The target is an archaeal MoaD/ThiS family protein.

Target sequence: MIRVRCVGHIATSLGREALELDLEEILVGDLIERLRALAIEPGRVGFSRFNTLAMLEDGEAFVAGSKDRVLKTGESVVLIPFSHGG

Starting minibinder sequence: DEEQELARRRARAAYREAMRLVNEELEEARAAGDEDEVRELEREKRSIQQGFRSNFPELLREEIRRARQ

Modelled complex:
């Protein structure tokens, strides 16, 4: 399981603060796009690979779309938004 | 103090990274003549700037504290 915790308006957009993905691996940028597709109102999603910071358990943090980081099963990520929801 | 300084530094680094990424997409959209995408990306850019100037640094500081536990 890859564990995802969503902060702020990301959680509101998804209707939940946490998700577990039964995947061996996923690119962080692809994770963002998958979450945008799962949002309650897909046409009104305010988070993107540009405005979402991904932070890993070891403290590594980066803008979700800025590099090709692959999450593997057993890893956790926190998604932190730049904007308040708009 | 050291924790607060680290959080500010990381917030500025994240902001520069986000701006680099969105500006690259803007340049491509402008070169392609995609006016709708340019307008959308410019809105995205302003939203990132506003968030950095308002609550993002504090939000990041809180999340760094949680991760330290």
């Amino acid at each position: 399981m890859i564990r995802v915790r969503c902060v702020g308006h990301i959680a509101t957009s998804l209707g939940r603060e946490a998700l577990e993905l039964d995947l061996e691996e996923i690119l962080v940028g692809d994770l963002i796009e998958r979450l945008r597709a799962l949002a309650i109102e897909p046409g009104r999603v305010g988070f993107s690979r540009f405005n979402t910071l991904a932070m890993l358990e070891d403290g590594e943090a980066f803008v979700a779309g800025s590099k090709d980081r692959v999450l593997k099963t057993g890893e956790s990520v926190v998604l932190i938004p730049f904007s308040h929801g708009g | 103090d050291e924790e607060q300084e680290l959080a500010r530094r990381r917030a500025r680094a994240a902001y520069r990274e986000a701006m680099r990424l969105v500006n690259e997409e803007l340049e491509e959209a402008r070169a392609a003549g995609d006016e709708d995408e340019v307008r959308e990306l410019e809105r995205e850019k302003r939203s990132i700037q506003q968030g950095f100037r308002s609550n993002f640094p504090e939000l990041l500081r809180e999340e760094i504290r949680r991760a330290r536990q």

All structures and outcomes described here are computed predictions, and none has been tested by experiment.

## Mutant 1: L21S, E25Q, R66E

The L21S, E25Q, R66E mutant is predicted to be a far weaker binder than the starting design. Originally, L21 in the binder's first helix lies against target F50 and G65, while E25, a turn along, touches F50 and forms a salt bridge with target R49. R66, in the third helix, sits near the like charge of target R5. The mutant cannot be placed reliably on the target, so its contacts are unknown. Reversing the charge at 66 looks helpful on paper, which points suspicion at the lost leucine and salt bridge, but the effects cannot be separated. The starting design remains the current lead.

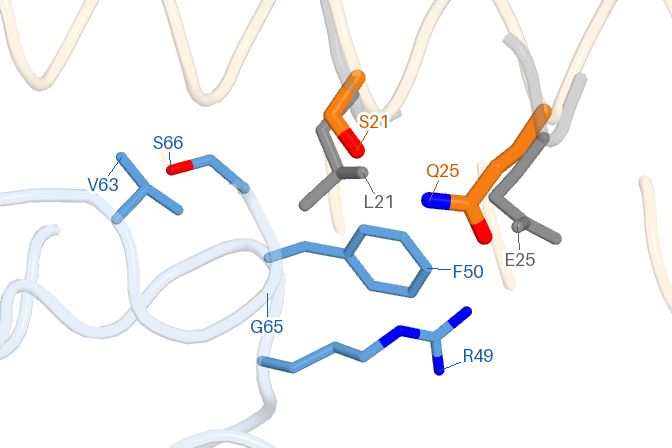
L21S and E25Q laid onto the starting pose near target R49, F50, G65 and S66, with old side chains gray, new ones orange and target residues blue. The close-ups each come from a single predicted structure, whose polar contacts are dashed; a bond that most other predictions lack is treated as absent in the text.

## Mutant 2: L21D, E44I, E63D

With L21D, E44I and E63D in place, the binder is expected to fall far short of the current lead. In the lead, E44 in the second helix hydrogen bonds to target S48 and N51, and E63 in the third pairs with target R5. Again no dependable pose emerges. Any of the mutations could hurt: aspartate at 21 would put a charge against the target's F50 ring, an isoleucine side chain cannot hydrogen bond, and the shorter acid at 63 may not reach R5.

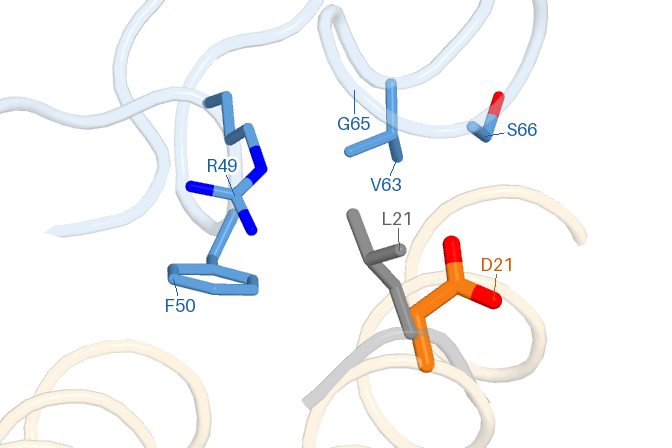
L21D superimposed on the starting pose, with target R49, F50, V63, G65 and S66.

## Mutant 3: R10L, N55Y, A67Q

With R10L, N55Y and A67Q applied, predicted binding is enhanced. In the third helix, N55 only grazes target F82 and H84, whereas tyrosine lies across F82, S83 and H84, offering a broad ring to a loop with rings of its own. A67 hardly reaches target M55, but glutamine hydrogen bonds to the backbone of target L56 and rests against E57. In the first helix, R10L gives up a hydrogen bond to the backbone of target G59 and finds no stable replacement.

Elsewhere, binder F52 moves onto target F82, while some packing against target F62, V63 and P81 is lost. The new third-helix contacts plausibly outweigh the losses, though no single mutation can take the credit. All three are carried forward in the current lead.

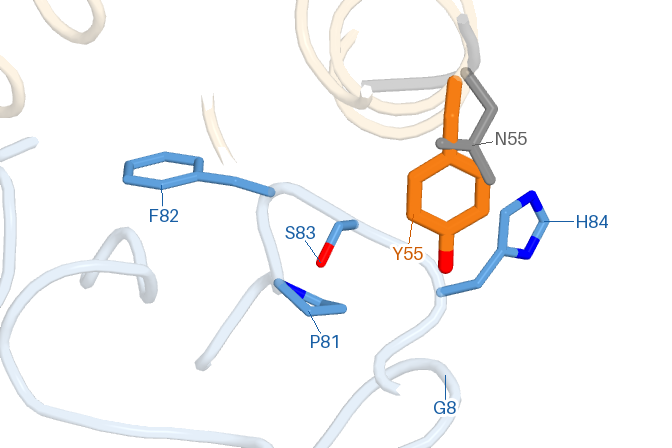
N55Y beside target G8, P81, F82, S83 and H84.

## Mutant 4: F56L

The F56L mutant is predicted to bind worse than the current lead. F56 projects from the third helix into a hydrophobic patch formed by target L53, I80 and F82. Leucine keeps only F82. Binder A14 and L60 pick up contact with L53, apparently without making up the difference. The patch seems to need a side chain large enough to span it.

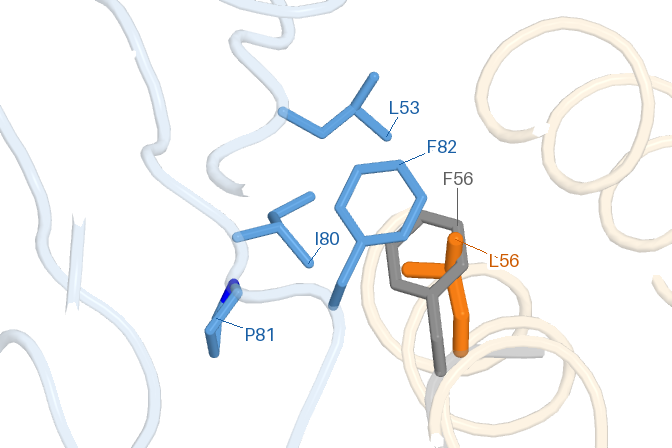
F56L against target L53, I80, P81 and F82.

## Mutant 5: L21V

In the presence of L21V, modelled binding is diminished. Valine still touches target F50 and G65, as leucine does, and adds target S66, so the contacts do not explain the drop. A shorter, β-branched residue may fit F50 less snugly, and it is generally less comfortable in a helix.

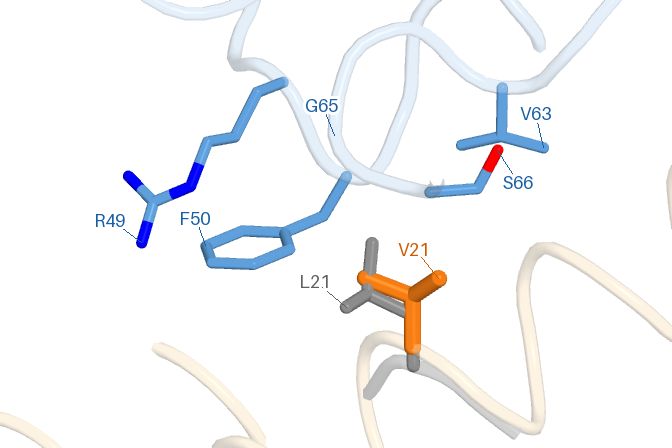
L21V among target R49, F50, V63, G65 and S66.

## Mutant 6: A14G, I48L, F56L

The A14G, I48L, F56L mutant behaves in the predictions as a severely compromised binder. A14 in the first helix presses its methyl group on target F82, and glycine leaves only a glancing contact. I48 in the second helix bridges target F50, N51 and F82, but leucine loses F50. F56L again lets go of target L53 and I80. The loss exceeds that of F56L alone, so one or both of the other mutations presumably add damage, through thinner packing or a helix loosened by glycine.

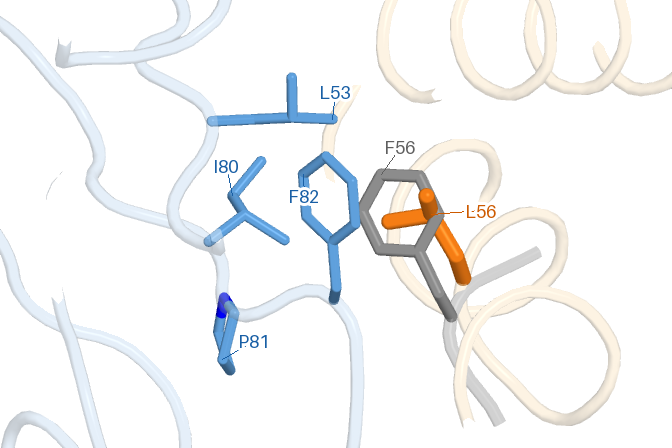
F56L in this triple mutant, with target L53, I80, P81 and F82.

## Mutant 7: G51I

With G51I in place, the binder is predicted to underperform the current lead by a wide margin. G51 lies in the loop between the second and third helices, just brushing target F82 and S83. Isoleucine makes real contact with F82, but binder F52 and Y55 both come off that ring, and binder I48 leaves target N51. A new hydrogen bond from binder S54 to the F82 backbone does not rescue it. Among these particular neighbours, the extra bulk may crowd the packing around F82.

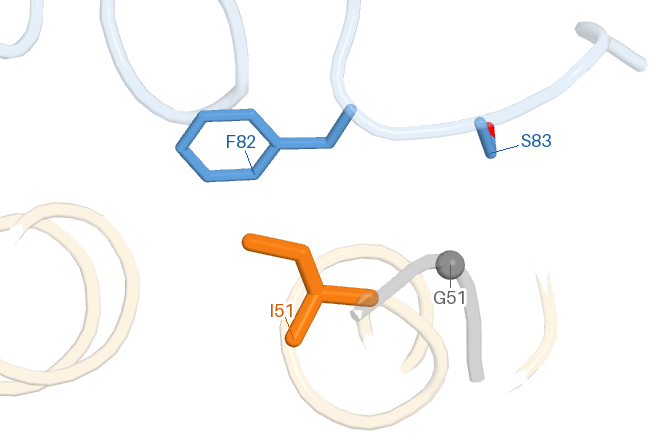
G51I next to target F82 and S83.

## Mutant 8: L41F, I48L, F56M

With L41F, I48L and F56M applied, computed binding is sharply reduced. Phenylalanine at 41, in the second helix, meets target F50 just as leucine does, and methionine at 56 retains target L53, I80 and F82. I48L once more loses F50. In addition, binder A18 and Y55 slip off F82, and binder E44 loses its hydrogen bond to target S48. Swaps that each look conservative seem together to disturb the fit, though the blame cannot be divided.

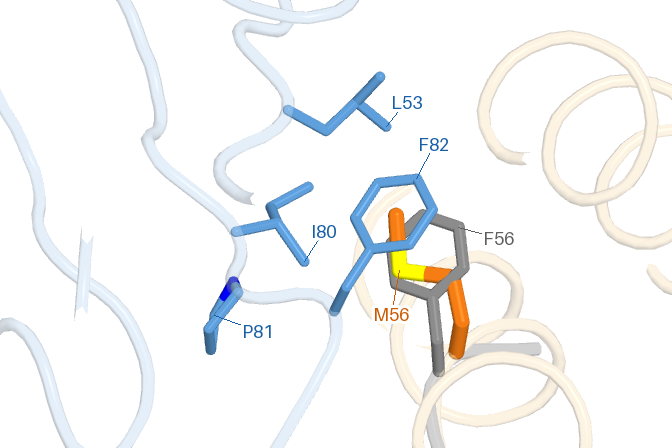
F56M facing target L53, I80, P81 and F82.

## Mutant 9: F52P, F56W, R66S

The F52P, F56W, R66S mutant is expected to bind much worse than the current lead. Proline at loop position 52 largely gives up target F82. Tryptophan at 56 keeps target L53 and F82 but trades I80 for P81. Serine at 66 removes the like charge near target R5 and makes no lasting contact. Binder S47 and Y55 also disengage from target S83. A constrained loop or an oversized ring could be responsible, but neither is tested alone.

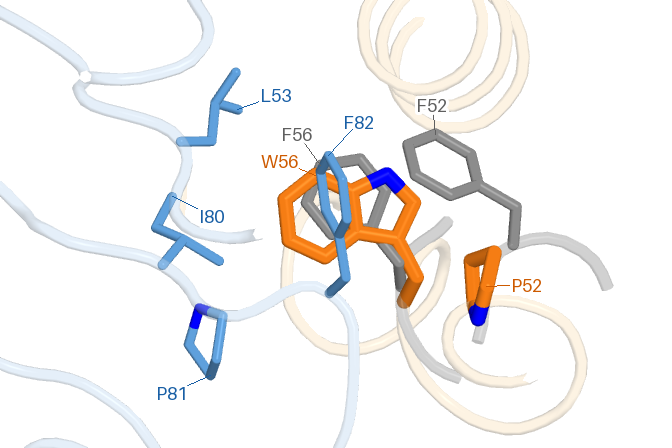
F56W and F52P with target L53, I80, P81 and F82.

## Mutant 10: E44M, F56H, E63Y

In the presence of E44M, F56H and E63Y, predicted binding falls steeply. Methionine at 44 touches target S48 and F50 but cannot supply glutamate's hydrogen bonds to S48 and N51. The more polar histidine at 56 abandons target L53, I80 and F82 for H84. Tyrosine at 63 lies on target M55, V78 and I80, and the salt bridge to R5 is gone. Each mutation removes an interaction that could matter.

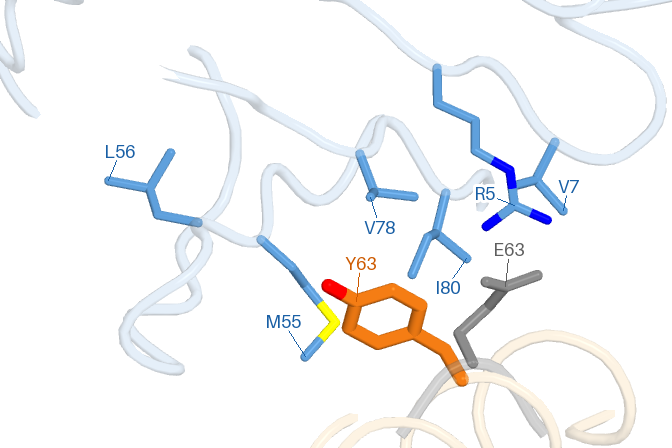
E63Y in this triple mutant, with target R5, V7, M55, V78 and I80.

## Mutant 11: E63Y

On its own, E63Y is modelled as a far poorer binder than the current lead. Glutamate lays its aliphatic stem on target V7 and I80 and offers its carboxylate to R5. Tyrosine keeps I80 and shifts to target M55 and V78, while binder Q67, a turn away, loses its hold on target L56 and E57. The new packing evidently does not pay for the lost charge pair and the disturbance at the helix end. This mutation suffices for a large loss, although that does not clear its companions in mutant 10.

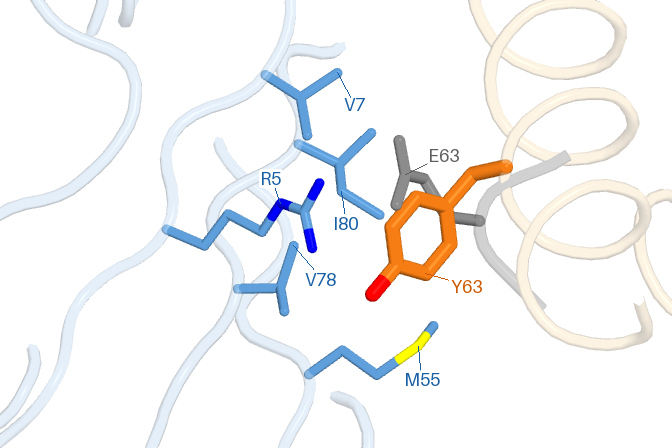
E63Y alone, with target R5, V7, M55, V78 and I80.

## Mutant 12: E44K

With E44K in place, the binder is predicted to trail the current lead badly. Glutamate hydrogen bonds to target S48 and N51 and leans on F50, whereas the lysine mutant has no trustworthy bound arrangement to inspect. Lysine's charged tip cannot accept hydrogen bonds, and it would bring positive charge to a target loop that already carries R49. Either could explain the result.

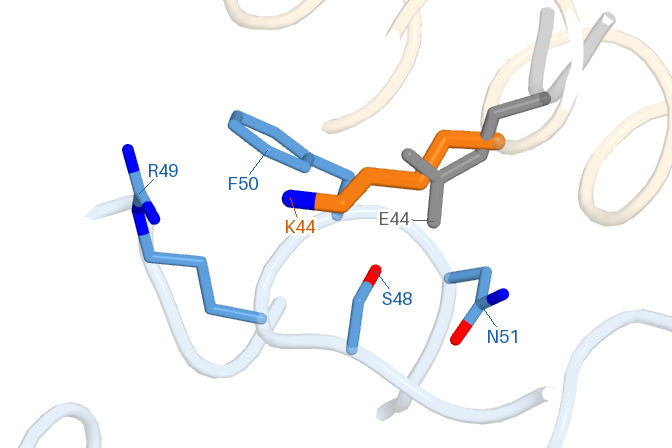
E44K overlaid on the current lead's pose, with target S48, R49, F50 and N51.

## Mutant 13: E17F

With E17F applied, binding is expected to be greatly reduced. From the first helix, E17 hydrogen bonds to target S66 and to the backbone of V63, and also packs against both residues. Phenylalanine preserves the packing but not the hydrogen bonds. The likely lesson is that covering this spot is not enough, because its polar groups need a partner.

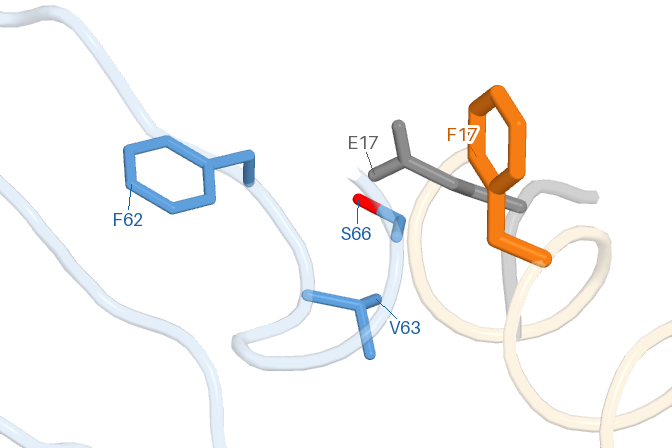
E17F alongside target F62, V63 and S66.

## Mutant 14: Q67L

The Q67L mutant is predicted to bind about as well as the current lead. Leucine forfeits the hydrogen bond to the backbone of target L56, keeps contact with E57 and adds packing on target M55. Near the end of the helix, a hydrophobic contact seems to be a fair exchange for a polar one. The lead keeps Q67.

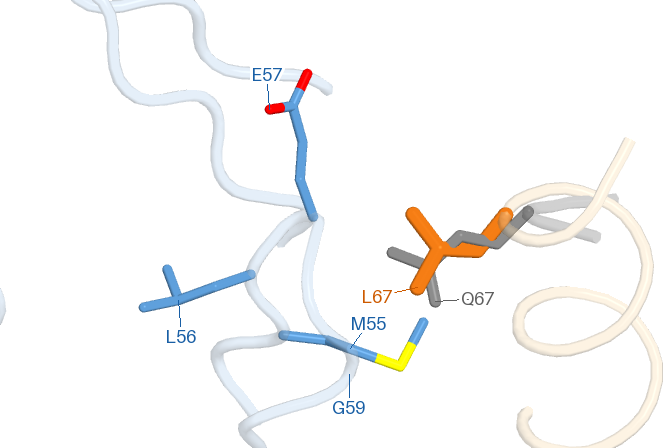
Q67L near target M55, L56, E57 and G59.

## Mutant 15: F52D

In the presence of F52D, predicted binding is enhanced. Phenylalanine in this binder loop rests on target F82, whereas aspartate only skims F82 and H84, so its own contacts do not account for the gain. The first helix, however, engages more fully: binder L10 meets target A61, Y15 meets target F82, and A18 meets target V63. Against that, binder S47 loses its hydrogen bond to target S83, and I48 and Q67 lose packing on target N51 and E57, respectively.

Removing a bulky ring may let the first helix settle, or aspartate may simply suit the loop better. F52D is carried forward into the current lead.

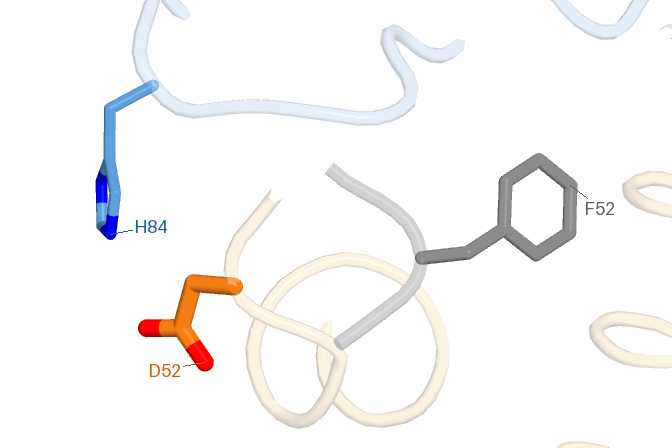
F52D near target H84, with the previous binder laid onto the new pose.

## Mutant 16: G51I on the D52 background

The G51I mutant now behaves in the predictions as roughly the equal of the current lead. Glycine has no persistent target contact here. Isoleucine reaches target F82, while binder I48 loses target F50 and F82. The same mutation is very costly beside F52, so its effect depends on its neighbour, perhaps because the smaller D52 leaves room for it. With no net gain, G51 stays.

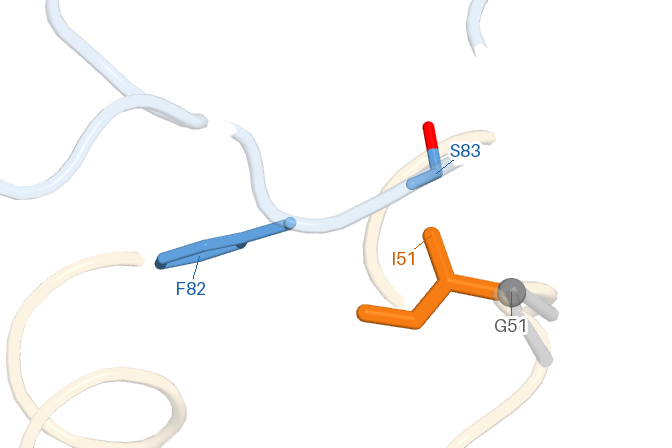
G51I on the D52 background, with target F82 and S83.

## The final design

The best design is mutant 15, which carries R10L, F52D, N55Y and A67Q. It is predicted to bind far better than the starting design, and its interface is modelled with confidence.

Final sequence: DEEQELARRLARAAYREAMRLVNEELEEARAAGDEDEVRELEREKRSIQQGDRSYFPELLREEIRRQRQ

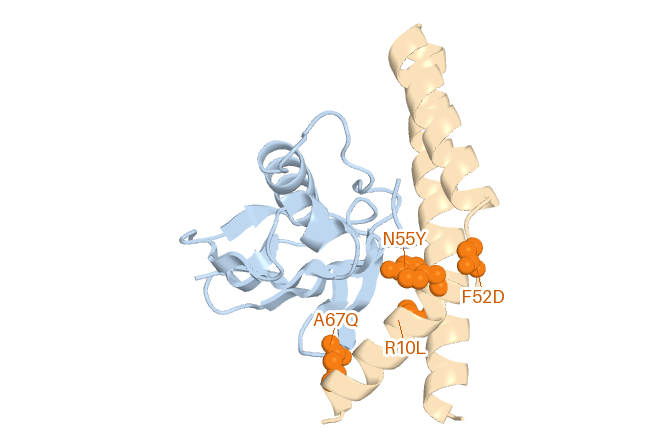
The final complex, with the target pale blue, the binder pale orange and the side chains from R10L, F52D, N55Y and A67Q as orange spheres.

## What this target wants

The predictions favor a closely fitted hydrophobic face around target F50 and F82. Binder L21, V22 and L41 cover F50; binder A14, Y15, A18, Y55 and F56 surround F82; and I48 bridges the two. Leucine is preferred to valine at 21, and phenylalanine to leucine at 56, where the ring also reaches target L53 and I80. Binder L59 and L60 extend that packing along the target's strands.

Around this core, the predictions favor glutamates with specific partners: binder E17 for target V63 and S66, E44 for target S48 and N51, and E63 for target R5. Binder E25 pairs with target R49, though it is never changed alone. Aspartate is preferred to phenylalanine at binder position 52. Leucine at 10 and tyrosine at 55 are supported only as part of a group, and position 67 accepts glutamine or leucine.

The changes to avoid in the binder, by these predictions, are aromatic rings at 17 or 63, a positive charge at 44, smaller side chains at 21 or 56, and bulk at both 51 and 52 together.